Recognition of FtrA by a Helical Minibinder

A phenylalanine, set in a loop between a histidine and an asparagine, is the most distinctive residue of the site examined here. The target was the transcriptional activator FtrA from Bacteroidota, whose sequence below may represent a single domain, and the binder was a 66-residue miniprotein. All structures and outcomes described here were computed, and none was measured.

Target sequence: MKNILFDISDPYKIDLESFMQKNYHFNVKLDRFAYLTGRSLATFKRDFEKIFGTAPRKWLLEKRLKEAHYLLKTGRRASDIYLDLGFENLSHFSFAFKKQYGLPPSMLSV

Starting binder: SPPPTREQVIAIIELAKRRGVTPDDIAFLRDQLAQAERRTKEGRERQYQEVYDTAALFISRAEAAQ

A model of the two together, with the target as the first chain:
């Protein structure tokens, strides 16, 4: 049985799970998330899938849309929140939301 | 503790520049700060915290590389 060693040779390596749960709002490319967590893009994708069970792009989209769904149900408007969640424009947000939930964002707003 | 103010975020970005953080990373921080201005108050405060912490991370890396 191999020794289990933490990767202490990379002083920049950051806990990926907590970092992504806090910072999914950043509108940055995956290679930037990898860089910020002290990983190559390949290592980032591998570690991410091990931890979260899905690919990073899919996870980010679903995480942002899940938060959007919550905020819309509490009375927030899509036009007020899409930037906060890391979407670049309202049309992309609305299309992705409808694809995920089957309804446009306006139908969840109270 | 309260989220950093816009002025505190600007200050840590200037510190990062003085500490040898690369021009590309400085430009990234400034772009993210500019994007915060388009967010709601809550979203802006969250992004100030994220940019502040990222600037601190970049400073730490620059100092470790010396």

Each mutant was made from the best design so far, called the working design, and compared with it. Every change was in the binder. The starting sequence served as the first working design, although the model could not place it on the target with confidence.

1. G43A added a methyl group to the binder's third helix, at a glycine with no assignable contacts. The mutant scored below the working design. It too lacked a reliable binding mode, so no contact could explain the difference.

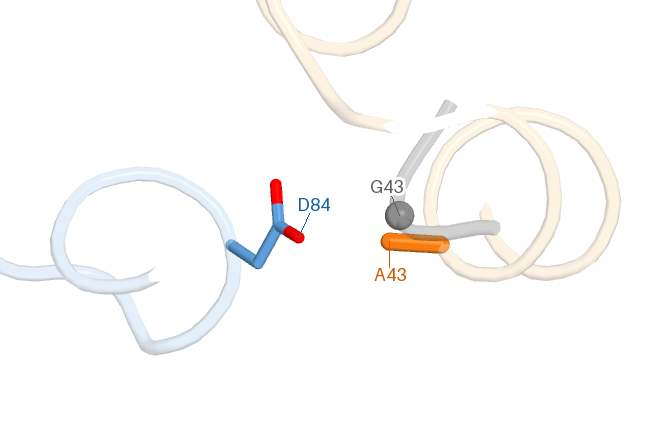
G43A near target Asp84, with the old side chain in gray, the new one in orange and target residues in blue. Throughout, dashed lines are the polar contacts of just the one model drawn; the text counts only contacts that most of the models share.

2. R61N replaced a long, positively charged side chain late in the third helix with a short, neutral amide. Arg61 had no established partner at this stage. The mutant was expected to be a weaker binder, and its position on the target remained uncertain.

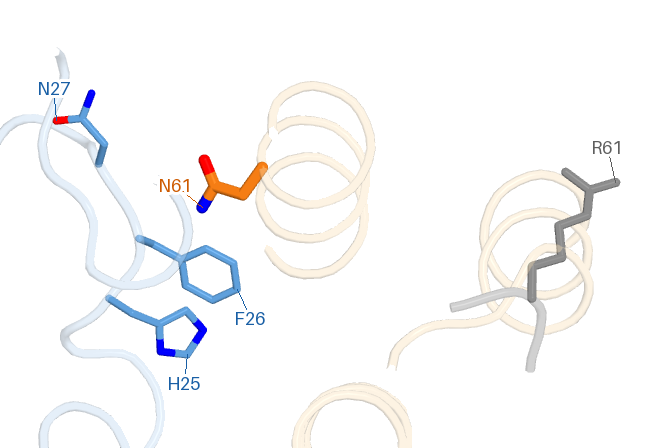
R61N with target His25, Phe26 and Asn27, the old binder superposed on the new pose.

3. L57F put an aromatic ring in place of a third-helix leucine whose contacts were likewise unknown. The change was predicted to be damaging. The extra hydrophobic bulk did not produce a well-defined complex.

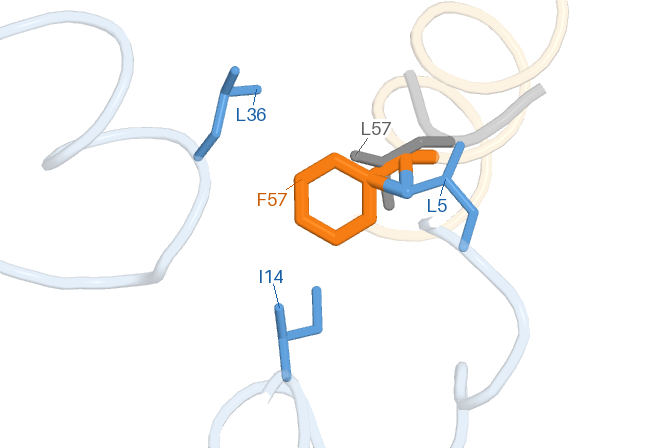
L57F with target Leu5, Ile14 and Leu36.

4. E50K reversed the charge of a glutamate in the middle of the third helix, again with no known partner. The mutant came out behind in the prediction. With neither form docked convincingly, the loss could not be traced to any particular pairing of charges.

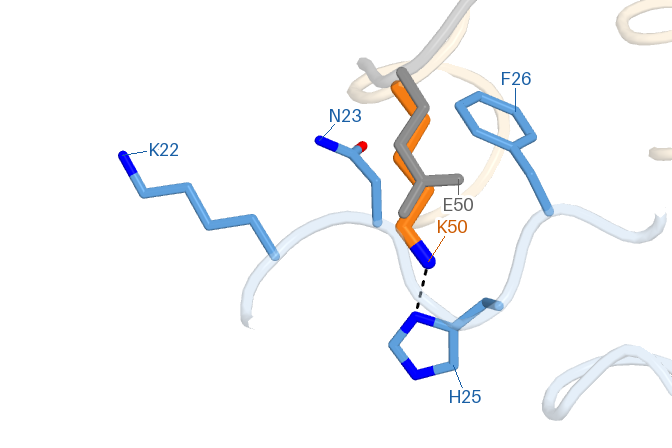
E50K with target Lys22, Asn23, His25 and Phe26.

5. Q35N/R46Q/R61K shortened a glutamine in the second helix and exchanged two third-helix arginines for glutamine and lysine. None of the old residues had defined contacts. Together the changes were expected to reduce affinity. No dependable interface appeared, and their separate effects could not be told apart.

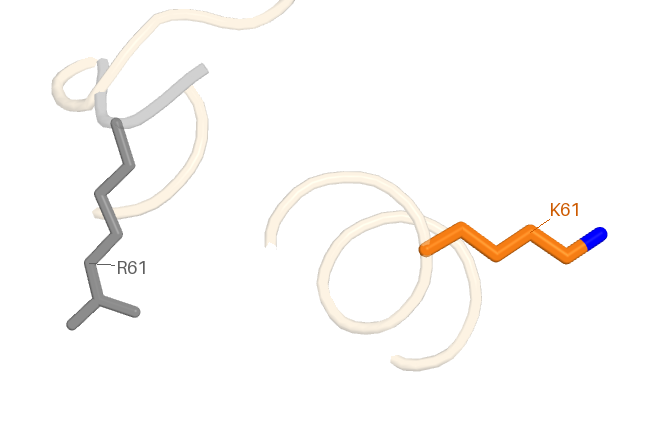
R61K, with the old binder superposed on the new pose and no target residue near enough to be drawn.

6. Q35F/R38K/E42Y introduced aromatic rings into the second and third helices and swapped one basic residue for another, all at positions without known partners. This mutant scored below the working design. Its placement stayed unresolved, leaving no structural explanation.

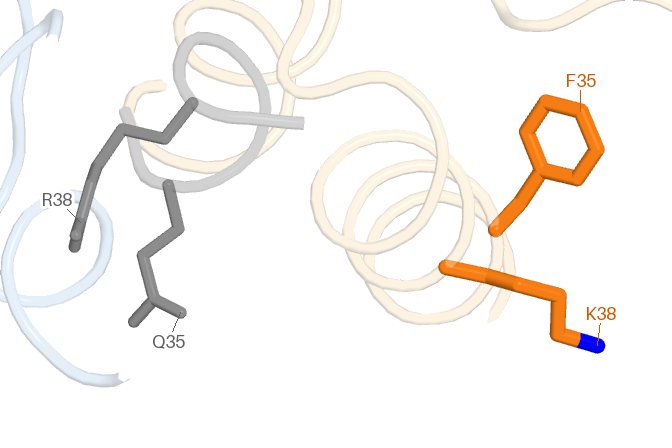
R38K and Q35F, with the old binder superposed on the new pose and no target residue within drawing range.

7. R61W exchanged Arg61, still without assigned contacts, for a large, uncharged indole. The result was expected to be a weaker binder. Like asparagine at this position, tryptophan failed to settle the binder on the target.

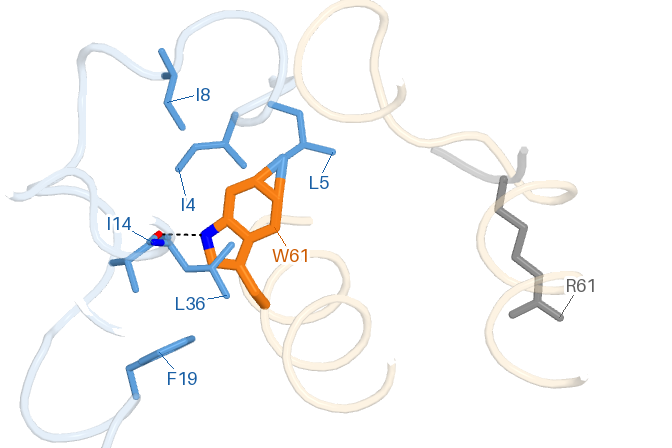
R61W with target Leu5, Ile14, Phe19 and Leu36 among its neighbors, the old binder superposed on the new pose.

8. R38E reversed the charge at the end of the second helix, where the arginine's contacts were undetermined. The change was predicted to be damaging, for reasons that the still uncertain complex did not reveal. None of these mutants was carried forward.

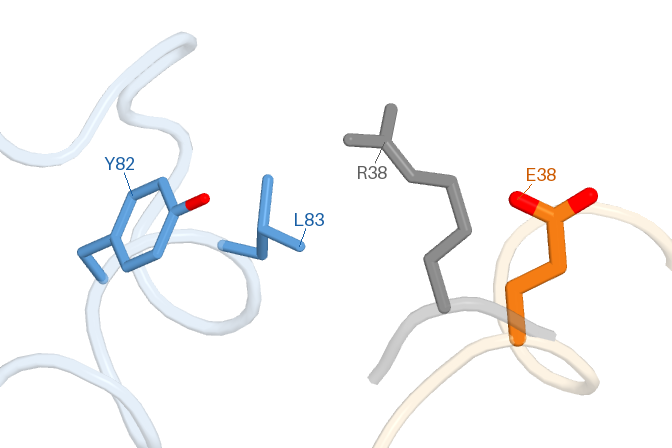
R38E with target Tyr82 and Leu83.

9. R39L placed a leucine in the loop between the second and third helices, replacing an arginine with no identifiable partner. The mutant came out ahead in the prediction and became the working design. The binder now took up a definite position, with Leu39 resting against target Leu83 and Asp84. Its third helix ran past target His25 and Phe26 toward Leu36, Ile14 and Tyr12. A compact nonpolar side chain beside target Leu83 plausibly helped to seat the loop in this sequence context.

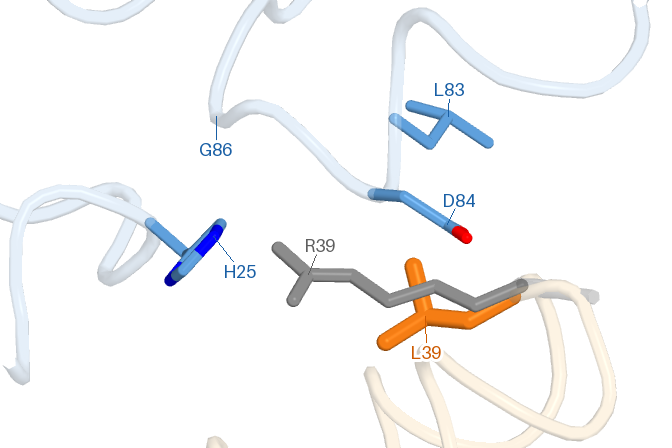
R39L with target His25, Leu83, Asp84 and Gly86.

10. G43A was tried again on the new background, where Gly43 made only glancing contact with target Asp84. The mutant scored far below the working design. The defined binding mode was lost. Because alanine was unfavorable on both backgrounds, the start of the third helix may have had no room for even a methyl group, or may have needed the backbone freedom of glycine.

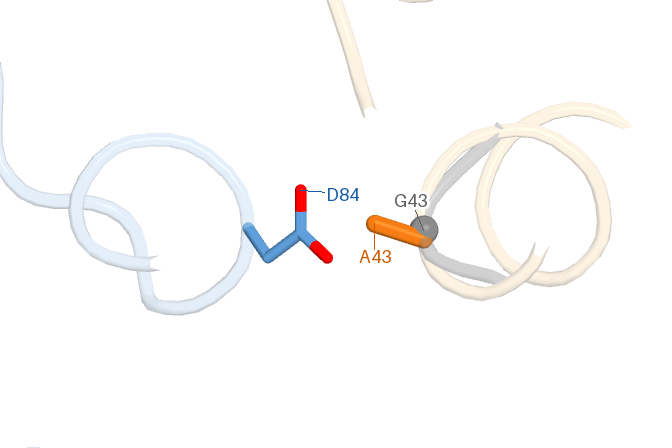
G43A with target Asp84, the mutant superposed on the working design's pose.

11. Q35M/L39I/E50N altered Gln35, which grazed target Asn27; Leu39, which lay against target Leu83 and Asp84; and Glu50, which leaned on target Phe26. The combination was expected to reduce affinity greatly. The model could no longer place the binder reliably. Isoleucine's branching close to the backbone might have strained the loop, and the shorter asparagine might have covered less of the target's ring, but neither change was tested alone.

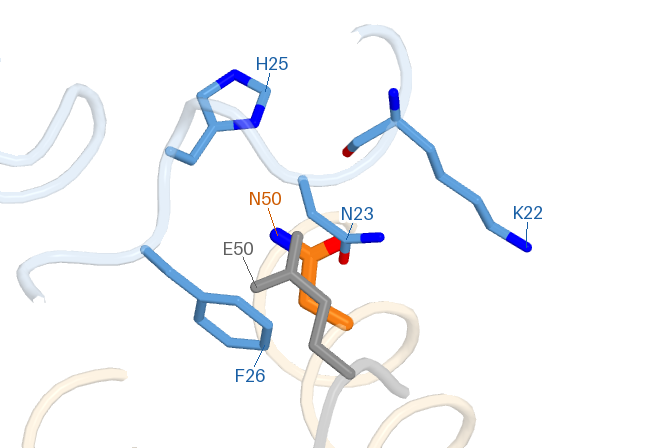
E50N with target Lys22, Asn23, His25 and Phe26.

12. F28M/L57E/R61Q changed Phe28 in the second helix, which packed against target Val28 and Arg32, and Leu57, which met target Ile14. It also replaced Arg61, which lay against target Tyr12 and hydrogen-bonded to the backbone of target Tyr35 and Leu36. The mutant was expected to be a much weaker binder. No credible complex remained. A carboxylate would be a poor neighbor for an isoleucine, and glutamine lacks the reach of arginine, so several losses may have added together.

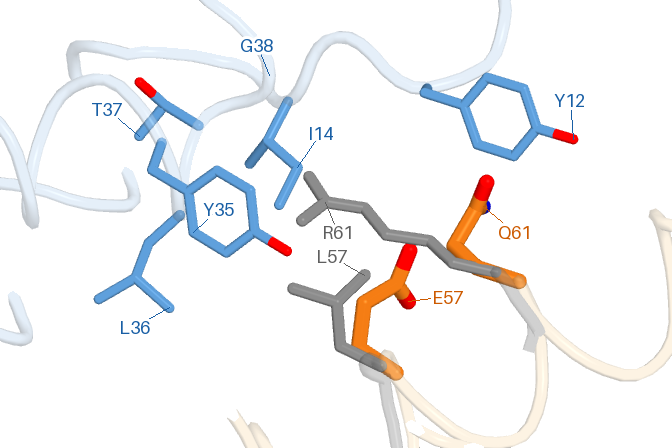
R61Q and L57E with target Tyr12, Ile14, Tyr35 and Leu36, the mutant superposed on the working design's pose.

13. R46Q/F58L/R61Y acted along the third helix. Arg46 had packed against target His25 and hydrogen-bonded both to it and to the backbone of target Asp84. Phe58 had rested on target Tyr35 and Leu36, whose backbone Arg61 engaged. The mutant came out far behind in the prediction, and its docking became indeterminate. Removing two guanidinium groups and shrinking a hydrophobic contact could each have contributed.

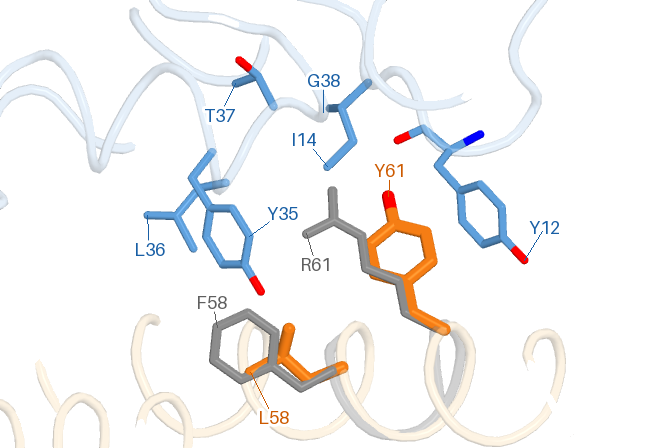
R61Y and F58L with target Tyr12, Ile14, Tyr35 and Leu36, the mutant superposed on the working design's pose.

14. F58T substituted a small, polar side chain for the ring that lay on target Tyr35 and Leu36. This single change was predicted to be severely damaging. The binder lost its defined position, which suggested that covering these target residues was important to the whole interface. Threonine offers much less nonpolar surface and is also less suited to a helix. The result was consistent with the leucine in mutant 13 having been too small as well.

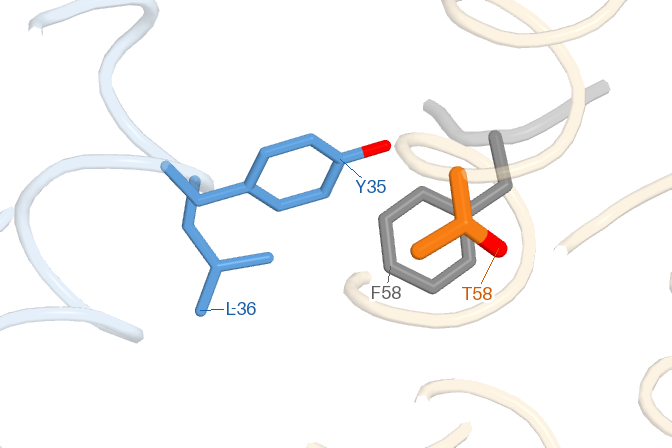
F58T with target Tyr35 and Leu36.

15. L39W/T40W/R61M put two tryptophans in the loop and a methionine in the third helix. Leu39 had touched target Leu83 and Asp84, while Thr40 had packed against that aspartate and hydrogen-bonded to it through both backbone and side chain. Arg61 had bridged target Tyr12 and the backbone of Tyr35 and Leu36. The mutant scored far below the working design, with no trustworthy binding mode. The indoles may have crowded the loop, and methionine could not replace arginine as a hydrogen-bond donor, though the causes were not separated.

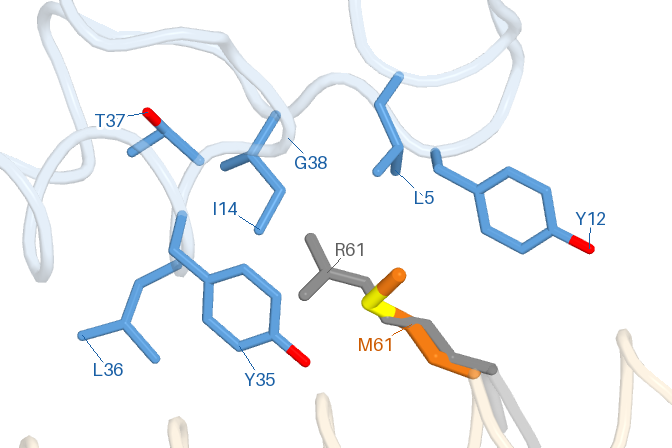
R61M with target Tyr12, Ile14, Tyr35 and Leu36 among its neighbors, the mutant superposed on the working design's pose.

16. F28V/R46M/L57V trimmed Phe28, the partner of target Val28 and Arg32, and Leu57, the partner of target Ile14. It also removed the polar head of Arg46, which had reached target His25 and Asp84. These changes were expected to reduce affinity sharply. The complex again became ill defined. The short valines may have left gaps, suggesting that hydrophobic character was not enough without adequate reach, although the loss of the arginine could also have been responsible.

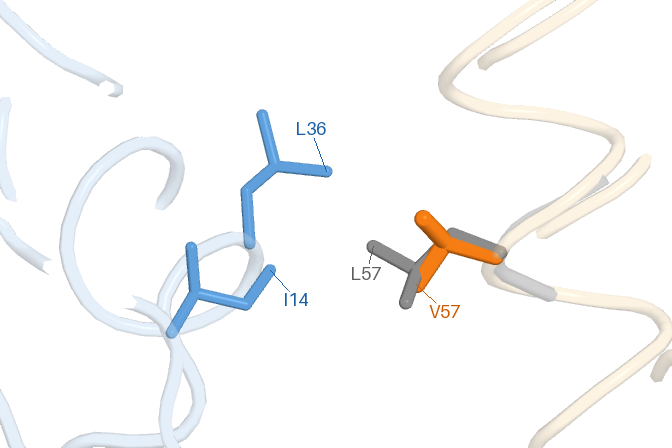
L57V with target Ile14 and Leu36, the mutant superposed on the working design's pose.

17. L39R/E50F/A62V restored the original arginine where Leu39 had met target Leu83 and Asp84. It also replaced Glu50, which rested on target Phe26, and Ala62, which had no persistent target contact. The mutant was expected to be a much stronger binder and became the working design. Phe50 now nestled among target Asn23, Phe26, Val28 and Leu36. Arg39 kept the loop's packing and added a hydrogen bond to the backbone of target Leu83, while Val62 still had no lasting partner. Nearby, binder Gln32 gave up its contact with target Phe26 and hydrogen-bonded to the backbone of target Asn27. Arg46 gained packing against Phe26 but lost its hydrogen bonds to target His25 and Asp84. A phenyl ring would suit the largely nonpolar patch around position 50 better than glutamate, lysine or asparagine, making E50F the likeliest source of the gain, but no mutant isolated it.

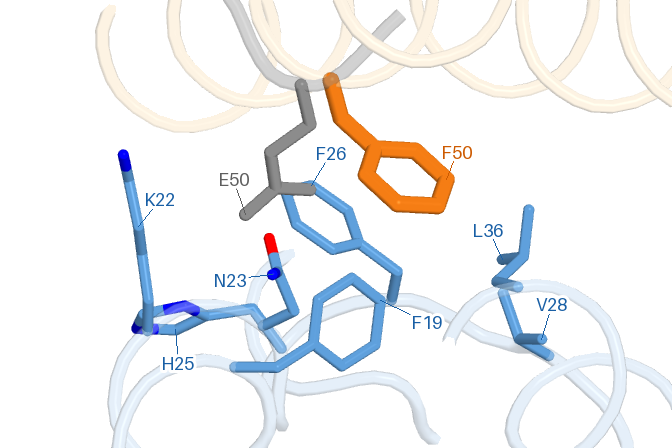
E50F with target Asn23, Phe26, Val28 and Leu36 among the surrounding residues.

Mutant 17 was the best design overall. It scored far above the starting binder, and its interface was modeled with confidence. Since position 39 had returned to arginine, it differed from the start only by E50F/A62V, so the leucine that first gave a defined complex proved dispensable.

Final binder: SPPPTREQVIAIIELAKRRGVTPDDIAFLRDQLAQAERRTKEGRERQYQFVYDTAALFISRVEAAQ

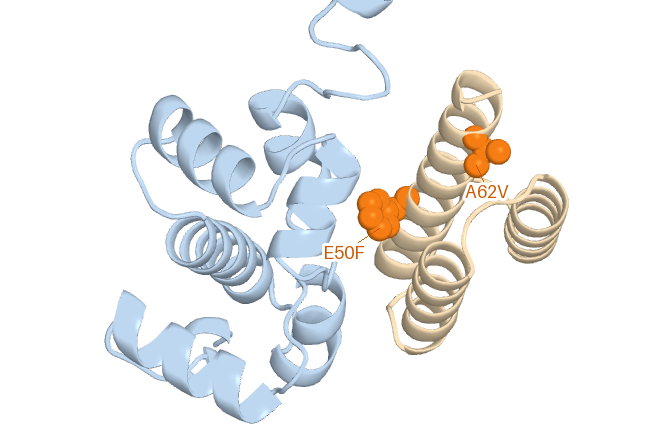
The final complex, with the target in pale blue, the binder in pale orange and side chains that differ from the start as orange spheres.

The predictions favored a binder that covered the target's nonpolar surface with aromatic rings. Binder Phe50 lay against target Phe26, Val28 and Leu36, binder Phe58 against target Tyr35 and Leu36, and binder Phe28 against target Val28, Arg32 and Leu36. Of these, Phe58 had the most direct support from a single change. Binder Leu57 extended the cover to target Ile14, and binder Arg46 and Gln47 flanked target Phe26.

Polar groups completed the modeled interface. At one end, binder Arg61 reached the backbone of target Tyr35 and Leu36, and every mutant that replaced it scored lower. At the other, binder Thr40 hydrogen-bonded to target Asp84, beside an arginine or leucine at position 39 that packed against target Leu83. Binder Asp25, which was never varied, formed a salt bridge with target Arg32 and a hydrogen bond with target Tyr35.

The predictions favored keeping glycine at position 43, leucine at 57 and arginine at 38 and 61. They disfavored a small polar residue at 58 and lysine at 50. On the weaker evidence of combined changes, they also argued against bulky residues in the loop at 39 and 40, loss of the arginine at 46, and smaller or charged side chains where the binder met the target's hydrophobic surface.